# Antibody Fv variants against a Bacteroidota response regulator receiver domain

An arginine in a target loop stood at the centre of the binding site, contacted by both antibody chains. The target was a response regulator receiver domain-containing protein from Bacteroidota. All structures and binding effects were computed rather than measured, and may be mistaken.

Target sequence: MKKVLIIDDERDLCVLLKAYLVPLQYEVHLAYTLKDGIQKLEGISPDIIFLDNNLPDGLGWDKVEYIRTNFPKSAINLMSAYRGFPQELDNISSVKFLEKPISLGSLKNFL

Starting Fv: VH: QVQLQESGPGLVKPSQTLSLTCSFSGFSIATSRFTYGWIRQPSGKGLEWLAYISYSDHKDYNPSLKSRLTISKDTSKNQVSLKITSVTAADTAVYFCARVVGGRFDYWGQGTLVTVSS VL: DIQMTQSTSSLSASVGDRVTITCRASQRIGNHLAWYQQKPGKAVKLLIYYASRLQSGVPSRFSGSGSGTDYTLTISSLQQEDFATYFCQQVGVRTSTFGQGTKLEIK

A model of the two together, with the target as the first chain:
Amino acid sequence: MKKVLIIDDERDLCVLLKAYLVPLQYEVHLAYTLKDGIQKLEGISPDIIFLDNNLPDGLGWDKVEYIRTNFPKSAINLMSAYRGFPQELDNISSVKFLEKPISLGSLKNFL
Amino acid sequence: QVQLQESGPGLVKPSQTLSLTCSFSGFSIATSRFTYGWIRQPSGKGLEWLAYISYSDHKDYNPSLKSRLTISKDTSKNQVSLKITSVTAADTAVYFCARVVGGRFDYWGQGTLVTVSS
Amino acid sequence: DIQMTQSTSSLSASVGDRVTITCRASQRIGNHLAWYQQKPGKAVKLLIYYASRLQSGVPSRFSGSGSGTDYTLTISSLQQEDFATYFCQQVGVRTSTFGQGTKLEIK
């Protein structure tokens, strides 16, 4: 069973994604802050990460290099409601980009 | 080196359509995941955001102007364009294009003055 | 709509002074605020984003602070080249709003 960690302070979105993924046999973990997200990341070593940038305690994208280095088997899906992703991340093969609002039809491309 | 260059008509008559183009150098809009924006500034006044277009062709417009604005991009020319229909003297301004990361404008062009006058 | 207010339209200071420019949002904006420098005839320059993050290539004498609705840009030791107009921006979800600007005049 693949493990999914969702790090996003939008509670309704997290609940929606979990409700979509659990029937598909994913083990889903939620974090609503960057600090809790990193703690859970270190505790479960997820297969798939959904990471928002705008978190109440920091910018999630600041952690991409840390995640790549320490959890190289994890697929990283960077999310944002805000327009424009940084160029530095464009050429990292384990990183994908998900503009909000999220379409459930497109979500399969991130699993 | 990243550079943005606005191009516009200089002078436009009232009721006509104003067309602006932003040319990019130092990176490719076809392969990047930036968003691009247009901002204007009437003489002696503040900045007014007009529109965004994302790398995936999502478009956002200033609600007060939405019915008159069209933003587009041409990845083969490395260009983004803005059209403003039915212009009046209130549309006289310096027009800037800018590159957008996380909703902020990290690089701007130098601006192009457009005057709407009979 | 979120409105951004820079209550000071113009201020004068001397080289070497510590200068503070303020920006107030009409509601809480979650540190989604950027600062820009505009000089006549030049491209606008991003200084600060996410309220306090220094943009690459910007001198360390520039800093940003604040939270909630009240934000400040500080220049710790004013230089000759810092004569400019400074704008704050509220970074909205797919929208953007600017403050009116503060013109900094060096005396």
């Amino acid at each position: 069973m693949k493990k999914v960690l969702i790090i996003d302070d939008e509670r309704d979105l997290c609940v929606l994604l979990k409700a979509y993924l659990v029937p598909l046999q994913y083990e889903v973990h939620l974090a609503y802050t960057l600090k809790d997200g990193i703690q859970k990341l270190e505790g479960i070593s997820p297969d798939i990460i959904f990471l928002d940038n705008n978190l109440p305690d920091g910018l999630g994208w600041d952690k991409v290099e840390y995640i790549r280095t320490n959890f190289p088997k994890s697929a990283i899906n960077l999310m944002s409601a805000y327009r424009g992703f940084p160029q530095e991340l464009d050429n990292i093969s384990s990183v994908k980009f998900l503009e909000k609002p999220i379409s459930l039809g497109s979500l399969k491309n991130f699993l | 080196q990243v550079q943005l260059q606005e191009s516009g008509p200089g002078l436009v008559k009232p009721s006509q359509t104003l067309s602006l183009t932003c040319s990019f150098s130092g990176f490719s809009i076809a392969t990047s995941r930036f968003t691009y924006g247009w901002i204007r500034q009437p003489s002696g006044k503040g900045l007014e955001w007009l529109a965004y277009i994302s790398y995936s062709d999502h478009k956002d417009y200033n609600p007060s102007l939405k019915s008159r604005l069209t933003i587009s991009k041409d990845t083969s020319k490395n260009q983004v364009s803005l059209k403003i229909t039915s212009v009046t003297a209130a549309d006289t301004a310096v027009y800037f294009c800018a590159r957008v990361v996380g909703g902020r404008f990290d690089y701007w062009g130098q601006g192009t003055l457009v005057t709407v006058s009979s | 709509d979120i409105q951004m207010t820079q209550s000071t339209s113009s201020l004068s200071a001397s080289v070497g002074d510590r200068v503070t420019i303020t920006c107030r949002a009409s509601q809480r904006i979650g540190n989604h605020l950027a600062w820009y420098q505009q000089k006549p005839g030049k491209a606008v320059k991003l200084l600060i984003y996410y309220a306090s993050r220094l943009q690459s290539g910007v001198p360390s004498r520039f800093s940003g602070s604040g939270s909630g609705t009240d934000y400040t840009l500080t220049i710790s030791s004013l230089q000759q080249e810092d004569f400019a107009t400074y704008f704050c921006q509220q970074v909205g979800v797919r929208t953007s709003t600017f403050g009116q600007g503060t013109k900094l005049e060096i005396k």

Numbering is sequential along each chain; binder residues are marked VH or VL, and unmarked residues belong to the target. Initially, the central Arg83 formed a salt bridge with VH Asp60 and backbone hydrogen bonds with CDR-H3. CDR-H2 gathered around Glu99, while VL covered Tyr82. Each trial was made from, and compared with, the best design so far, called the baseline.

## Trial 1: VL arginine 53 to serine

Serine at VL 53 made predicted binding far weaker. The arginine had rested against Leu59 and formed a salt bridge with Asp62. The variant could not be placed reliably, but serine probably lacked the reach and charge to replace it.

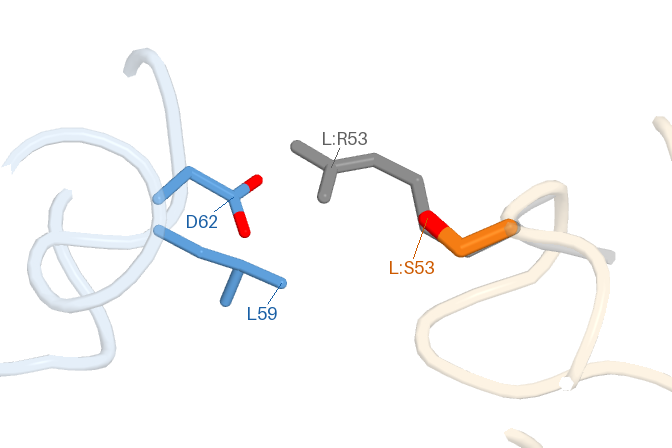
VL arginine 53 (gray) to serine (orange), with target Leu59 and Asp62 (blue). Each close-up shows one of several predicted models, with close polar atoms joined by dashes; a bond that most other predictions lack is treated as absent in the text.

## Trial 2: VL tyrosine 50 to valine

Valine at VL 50 left computed binding about the same and was not adopted. It preserved the tyrosine's contact with Leu59 but lost the hydrogen bond to the Leu55 backbone, suggesting that this bond contributed little.

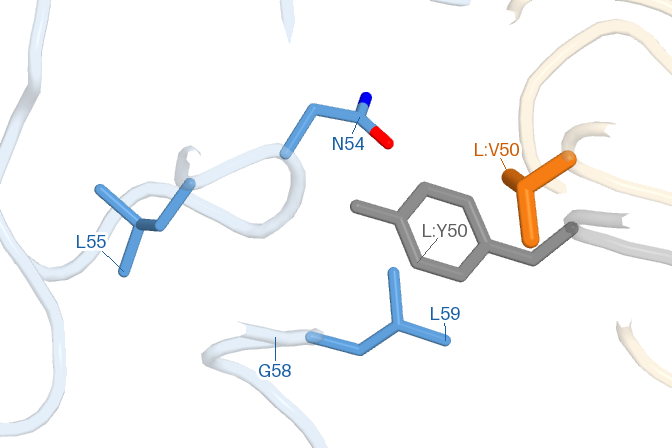
VL tyrosine 50 to valine, with target Leu55 and Leu59.

## Trial 3: VH arginine 33 to serine and VH glycine 103 to arginine

This pair came out far behind in the prediction, with no dependable pose. VH Arg33 had touched Phe85 and Phe97 and shared a backbone hydrogen bond with Phe85, as VH Gly103 had with Arg83. Lost packing or crowding at the glycine site could have been responsible.

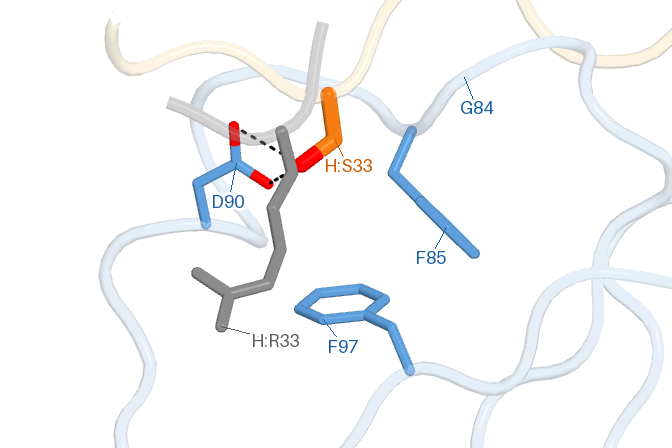
VH arginine 33 to serine, with target Phe85 and Phe97.

## Trial 4: VH valine 101 to serine and VL valine 93 to proline

The modelled interface improved with these mutations, and both entered the baseline. VH Val101 had leaned on Pro86, whereas the serine contacted Gln87 and hydrogen-bonded to the Phe85 and Gln87 backbones. VL Pro93 kept the valine's contacts with Ala81 and Tyr82. A small hydroxyl side chain plausibly suited the exposed backbone, although this trial did not separate the mutations.

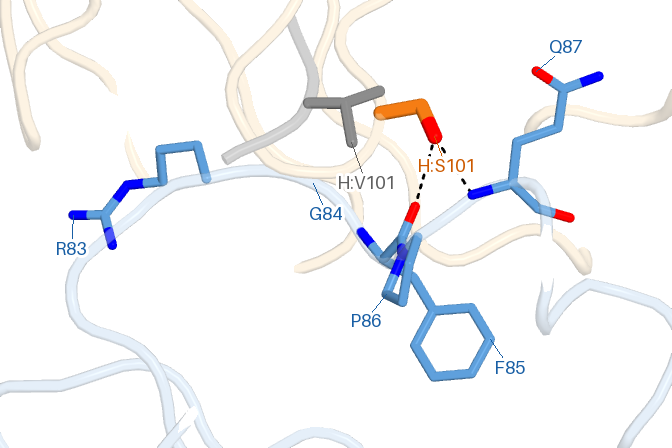
VH valine 101 to serine, with target Phe85, Pro86 and Gln87.

## Trial 5: VH aspartate 60 to glutamine

Glutamine at VH 60 finished about level in the prediction, so the aspartate stayed. The salt bridge with Arg83 became a hydrogen bond, and the glutamine touched Tyr82. The pose also shifted, pairing VH Arg33 with Asp90, so gains may have offset losses.

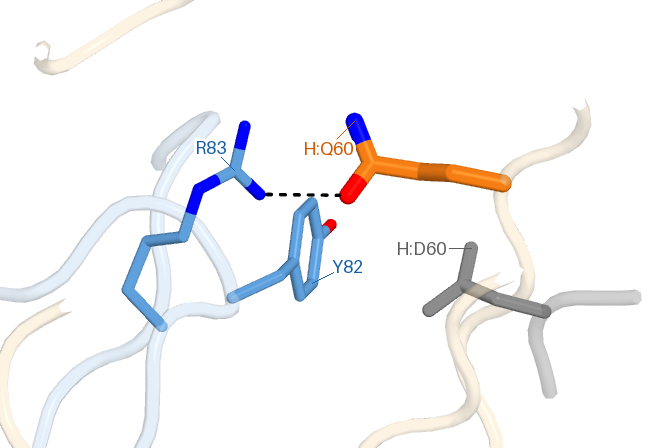
VH aspartate 60 to glutamine, with target Tyr82 and Arg83.

## Trial 6: VH glycine 102 to methionine

With methionine at VH 102, computed binding went up sharply, and the mutation was kept. The glycine had offered only a backbone hydrogen bond to Gly84. Methionine retained it, bonded to the Arg83 backbone and lay against Trp61, Tyr82 and Pro86. Its flexible, nonpolar side chain probably filled space among these rings that glycine left empty.

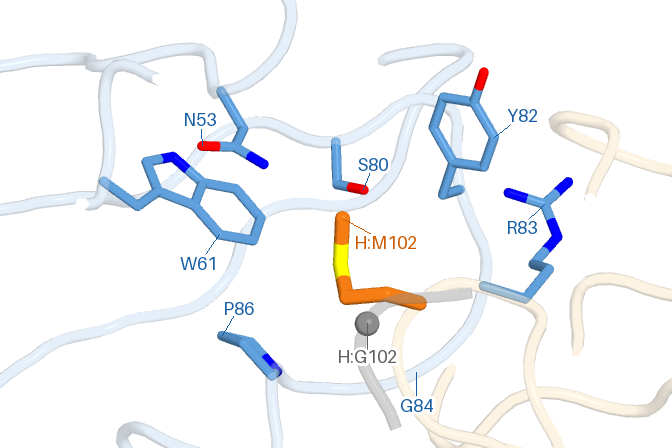
VH glycine 102 to methionine, with target Trp61, Tyr82 and Pro86.

## Trial 7: VH arginine 33 to asparagine

The VH Asn33 variant was far inferior by the score. It preserved the Phe85 contacts and gained others with Phe97 and Asp90, but lost the arginine's hydrogen bond to the Val95 backbone. Neighbouring VH Phe34 also parted from Phe85 and Asp90. Arginine's reach and the packing beside it may have mattered more than the new contacts.

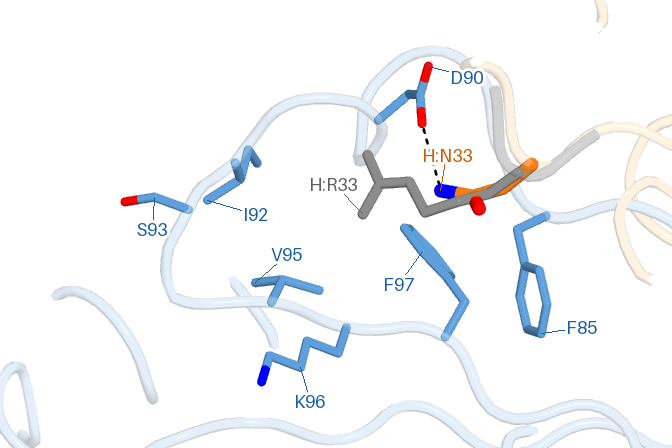
VH arginine 33 to asparagine, with target Phe85, Asp90, Val95 and Phe97.

## Trial 8: VH serine 101 to aspartate

Predicted binding was much weaker with aspartate at VH 101, and the pose was uncertain. The serine had hydrogen-bonded to the Phe85 and Gln87 backbones. A carboxylate cannot donate hydrogen bonds as a hydroxyl does, and nearby Glu88 may have repelled it.

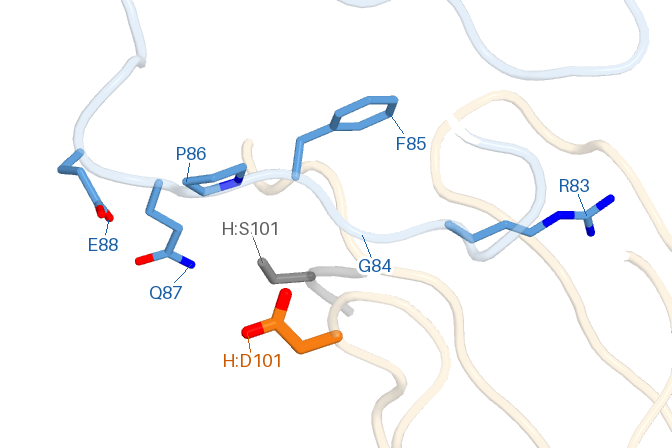
VH serine 101 to aspartate, with target Phe85, Gln87 and Glu88.

## Trial 9: VH tyrosine 55 to phenylalanine and VH methionine 102 to glycine

Together, these mutations made the modelled interface deteriorate. VH Phe55 still touched Phe97 and Glu99 but lacked the tyrosine's hydrogen bond to the Phe97 backbone. VH Gly102 gave up the packing against Trp61, Tyr82 and Pro86, which trial 6 suggested was the likelier cause.

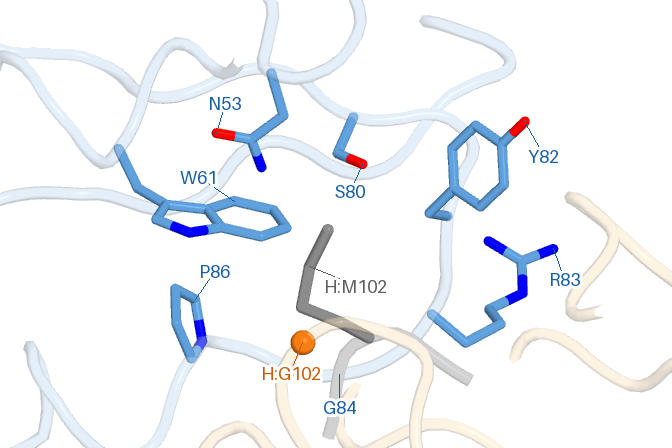
VH methionine 102 to glycine, with target Trp61, Tyr82 and Pro86.

## Trial 10: VH phenylalanine 34 to asparagine

Computed binding went down steeply with asparagine at VH 34. The phenylalanine had spanned Phe85, Gln87 and Asp90, whereas asparagine only grazed Gln87, and VL lost contacts with Gln87 and Glu88. A small polar amide was probably a poor substitute for nonpolar bulk here.

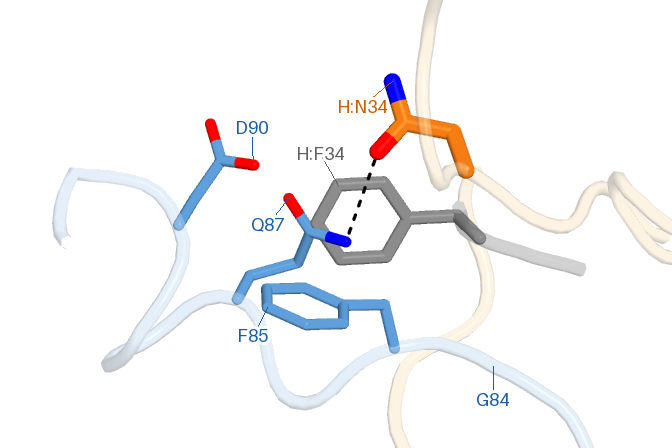
VH phenylalanine 34 to asparagine, with target Phe85, Gln87 and Asp90.

## Trial 11: VH threonine 35 to alanine

Alanine at VH 35 came out ahead in the prediction and joined the baseline. It lost the threonine's hydrogen bond to the Gly84 backbone but stayed against Arg83, which VH Tyr52 and VH Val100 now also touched. The smaller side chain may have let these neighbours close around the arginine.

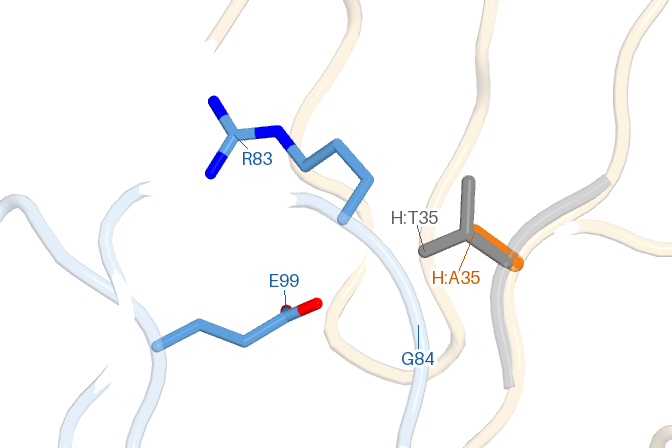
VH threonine 35 to alanine, with target Arg83 and Gly84.

## Trial 12: VL proline 93 to valine

Returning VL 93 to valine was inferior by the score, so proline stayed. This isolated one mutation from trial 4 and supported a contribution from the proline itself. Both residues touched Ala81 and Tyr82, so the contacts did not explain the difference; proline may have stiffened the loop.

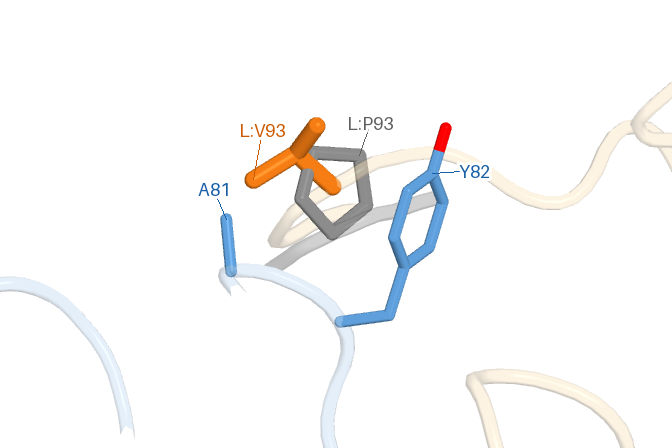
VL proline 93 to valine, with target Ala81 and Tyr82.

## Trial 13: VH serine 54 to isoleucine and VH serine 101 to tyrosine

Replacing both serines gave far weaker predicted binding and no trustworthy model of the complex. VH Ser54 had hydrogen-bonded to Glu99, and VH Ser101 to the Phe85 and Gln87 backbones. Either bulky replacement could have disrupted a close polar fit.

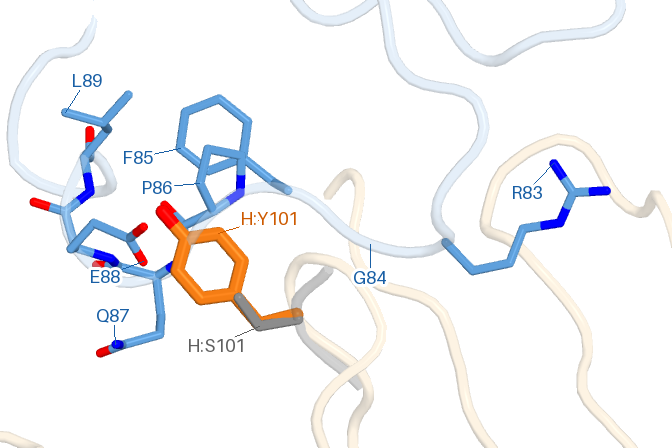
VH serine 101 to tyrosine, superimposed on the baseline pose, with target Phe85, Pro86 and Gln87.

## Trial 14: VH histidine 58 to arginine

Arginine at VH 58 made little difference to computed binding and was not kept. Like histidine, it touched Arg83 and Glu99, and it added a salt bridge with Glu99 and hydrogen bonds to the Lys100 and Pro101 backbones. Its positive charge lay close to Arg83, however, which may have cancelled those gains.

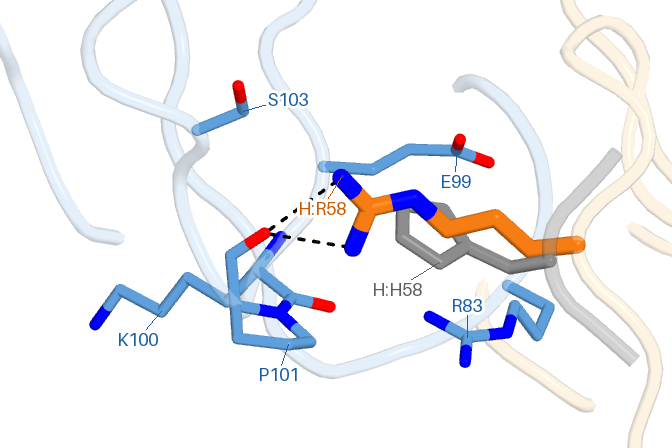
VH histidine 58 to arginine, with target Arg83, Glu99, Lys100 and Pro101.

## Trial 15: VH alanine 35 to aspartate

The modelled interface deteriorated greatly with aspartate at VH 35. Where alanine had simply touched Arg83, aspartate formed a salt bridge with it and hydrogen-bonded to the Gly84 backbone. It also sat near Glu99, while VH His58 lost its packing against Arg83 and Glu99. Repulsion and the cost of burying a carboxylate probably outweighed the new bonds.

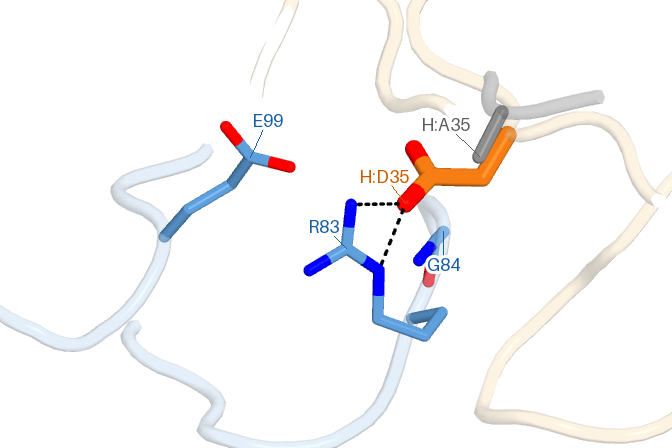
VH alanine 35 to aspartate, with target Arg83, Gly84 and Glu99.

## Trial 16: VH phenylalanine 34 to leucine and VH histidine 58 to asparagine

This combination roughly matched the baseline by the score and was not adopted. VH Leu34 kept only the Gln87 contact, while VH Asn58 retained the histidine's packing and added a hydrogen bond to Glu99. Leucine may have supplied nonpolar bulk that asparagine lacked in trial 10, or the second mutation may have masked a loss.

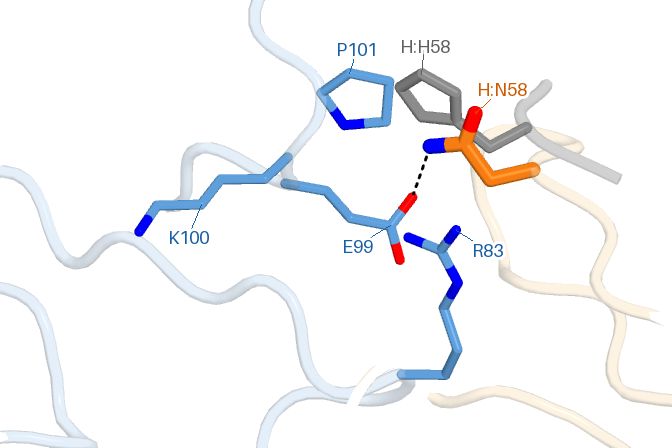
VH histidine 58 to asparagine, with target Arg83 and Glu99.

## Trial 17: VH tyrosine 55 to phenylalanine

Predicted binding was essentially unchanged with phenylalanine at VH 55, and tyrosine remained. The ring still lay against Phe97 and Glu99, so the lost hydrogen bond to the Phe97 backbone appeared dispensable. This further implicated the removal of VH Met102 in trial 9.

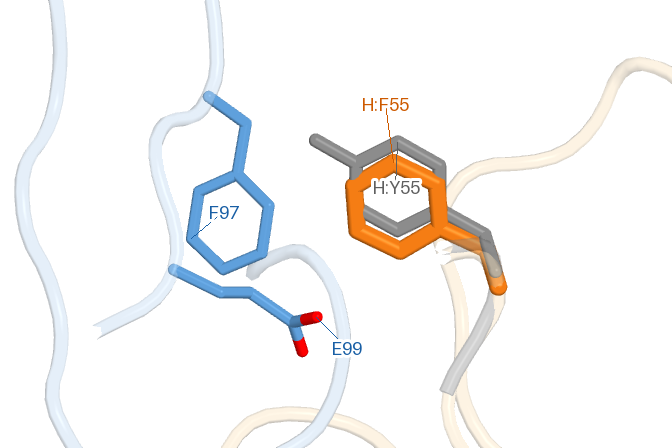
VH tyrosine 55 to phenylalanine, with target Phe97 and Glu99.

## Final design

The best design was the baseline set in trial 11, which came out far ahead of the start in the prediction and had a confidently modelled interface. It carried VH threonine 35 to alanine, VH valine 101 to serine, VH glycine 102 to methionine and VL valine 93 to proline.

Final Fv: VH: QVQLQESGPGLVKPSQTLSLTCSFSGFSIATSRFAYGWIRQPSGKGLEWLAYISYSDHKDYNPSLKSRLTISKDTSKNQVSLKITSVTAADTAVYFCARVSMGRFDYWGQGTLVTVSS VL: DIQMTQSTSSLSASVGDRVTITCRASQRIGNHLAWYQQKPGKAVKLLIYYASRLQSGVPSRFSGSGSGTDYTLTISSLQQEDFATYFCQQVGPRTSTFGQGTKLEIK

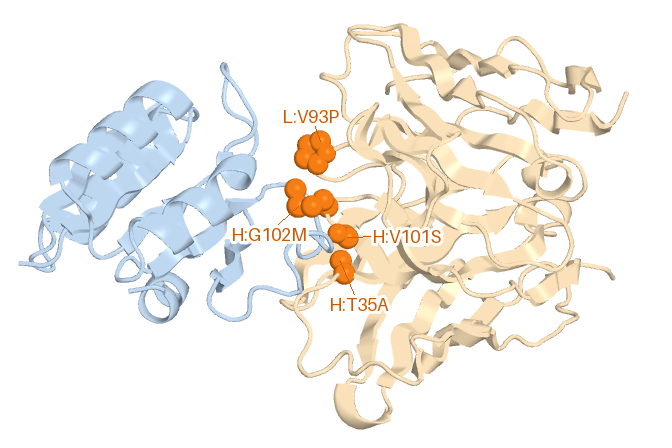
The final complex, with the target pale blue, the binder pale orange and side chains that differ from the start as orange spheres.

## What the predictions favored

The predictions favored a close fit to the target loop from Ala81 to Glu88. This meant a long nonpolar side chain at VH 102 against Trp61, Tyr82 and Pro86, a small hydrogen-bond donor at VH 101, alanine at VH 35 beside Arg83, and proline at VL 93. They also favored nonpolar bulk at VH 34 and arginines at VH 33 and VL 53, reaching the Val95 backbone and Asp62 respectively. VH Ser54 and VH Gly103 seemed worth keeping small, although neither was changed alone. VL 50 and VH 55, 58 and 60 tolerated the substitutions tried.

The predictions argued against shortening either arginine, placing a small polar residue at VH 34, or putting aspartate at VH 35 or VH 101, near target glutamates. Because Arg83 and Glu99 lay close together, a charge that paired with one risked repelling the other, and shape appeared a better guide there than added salt bridges.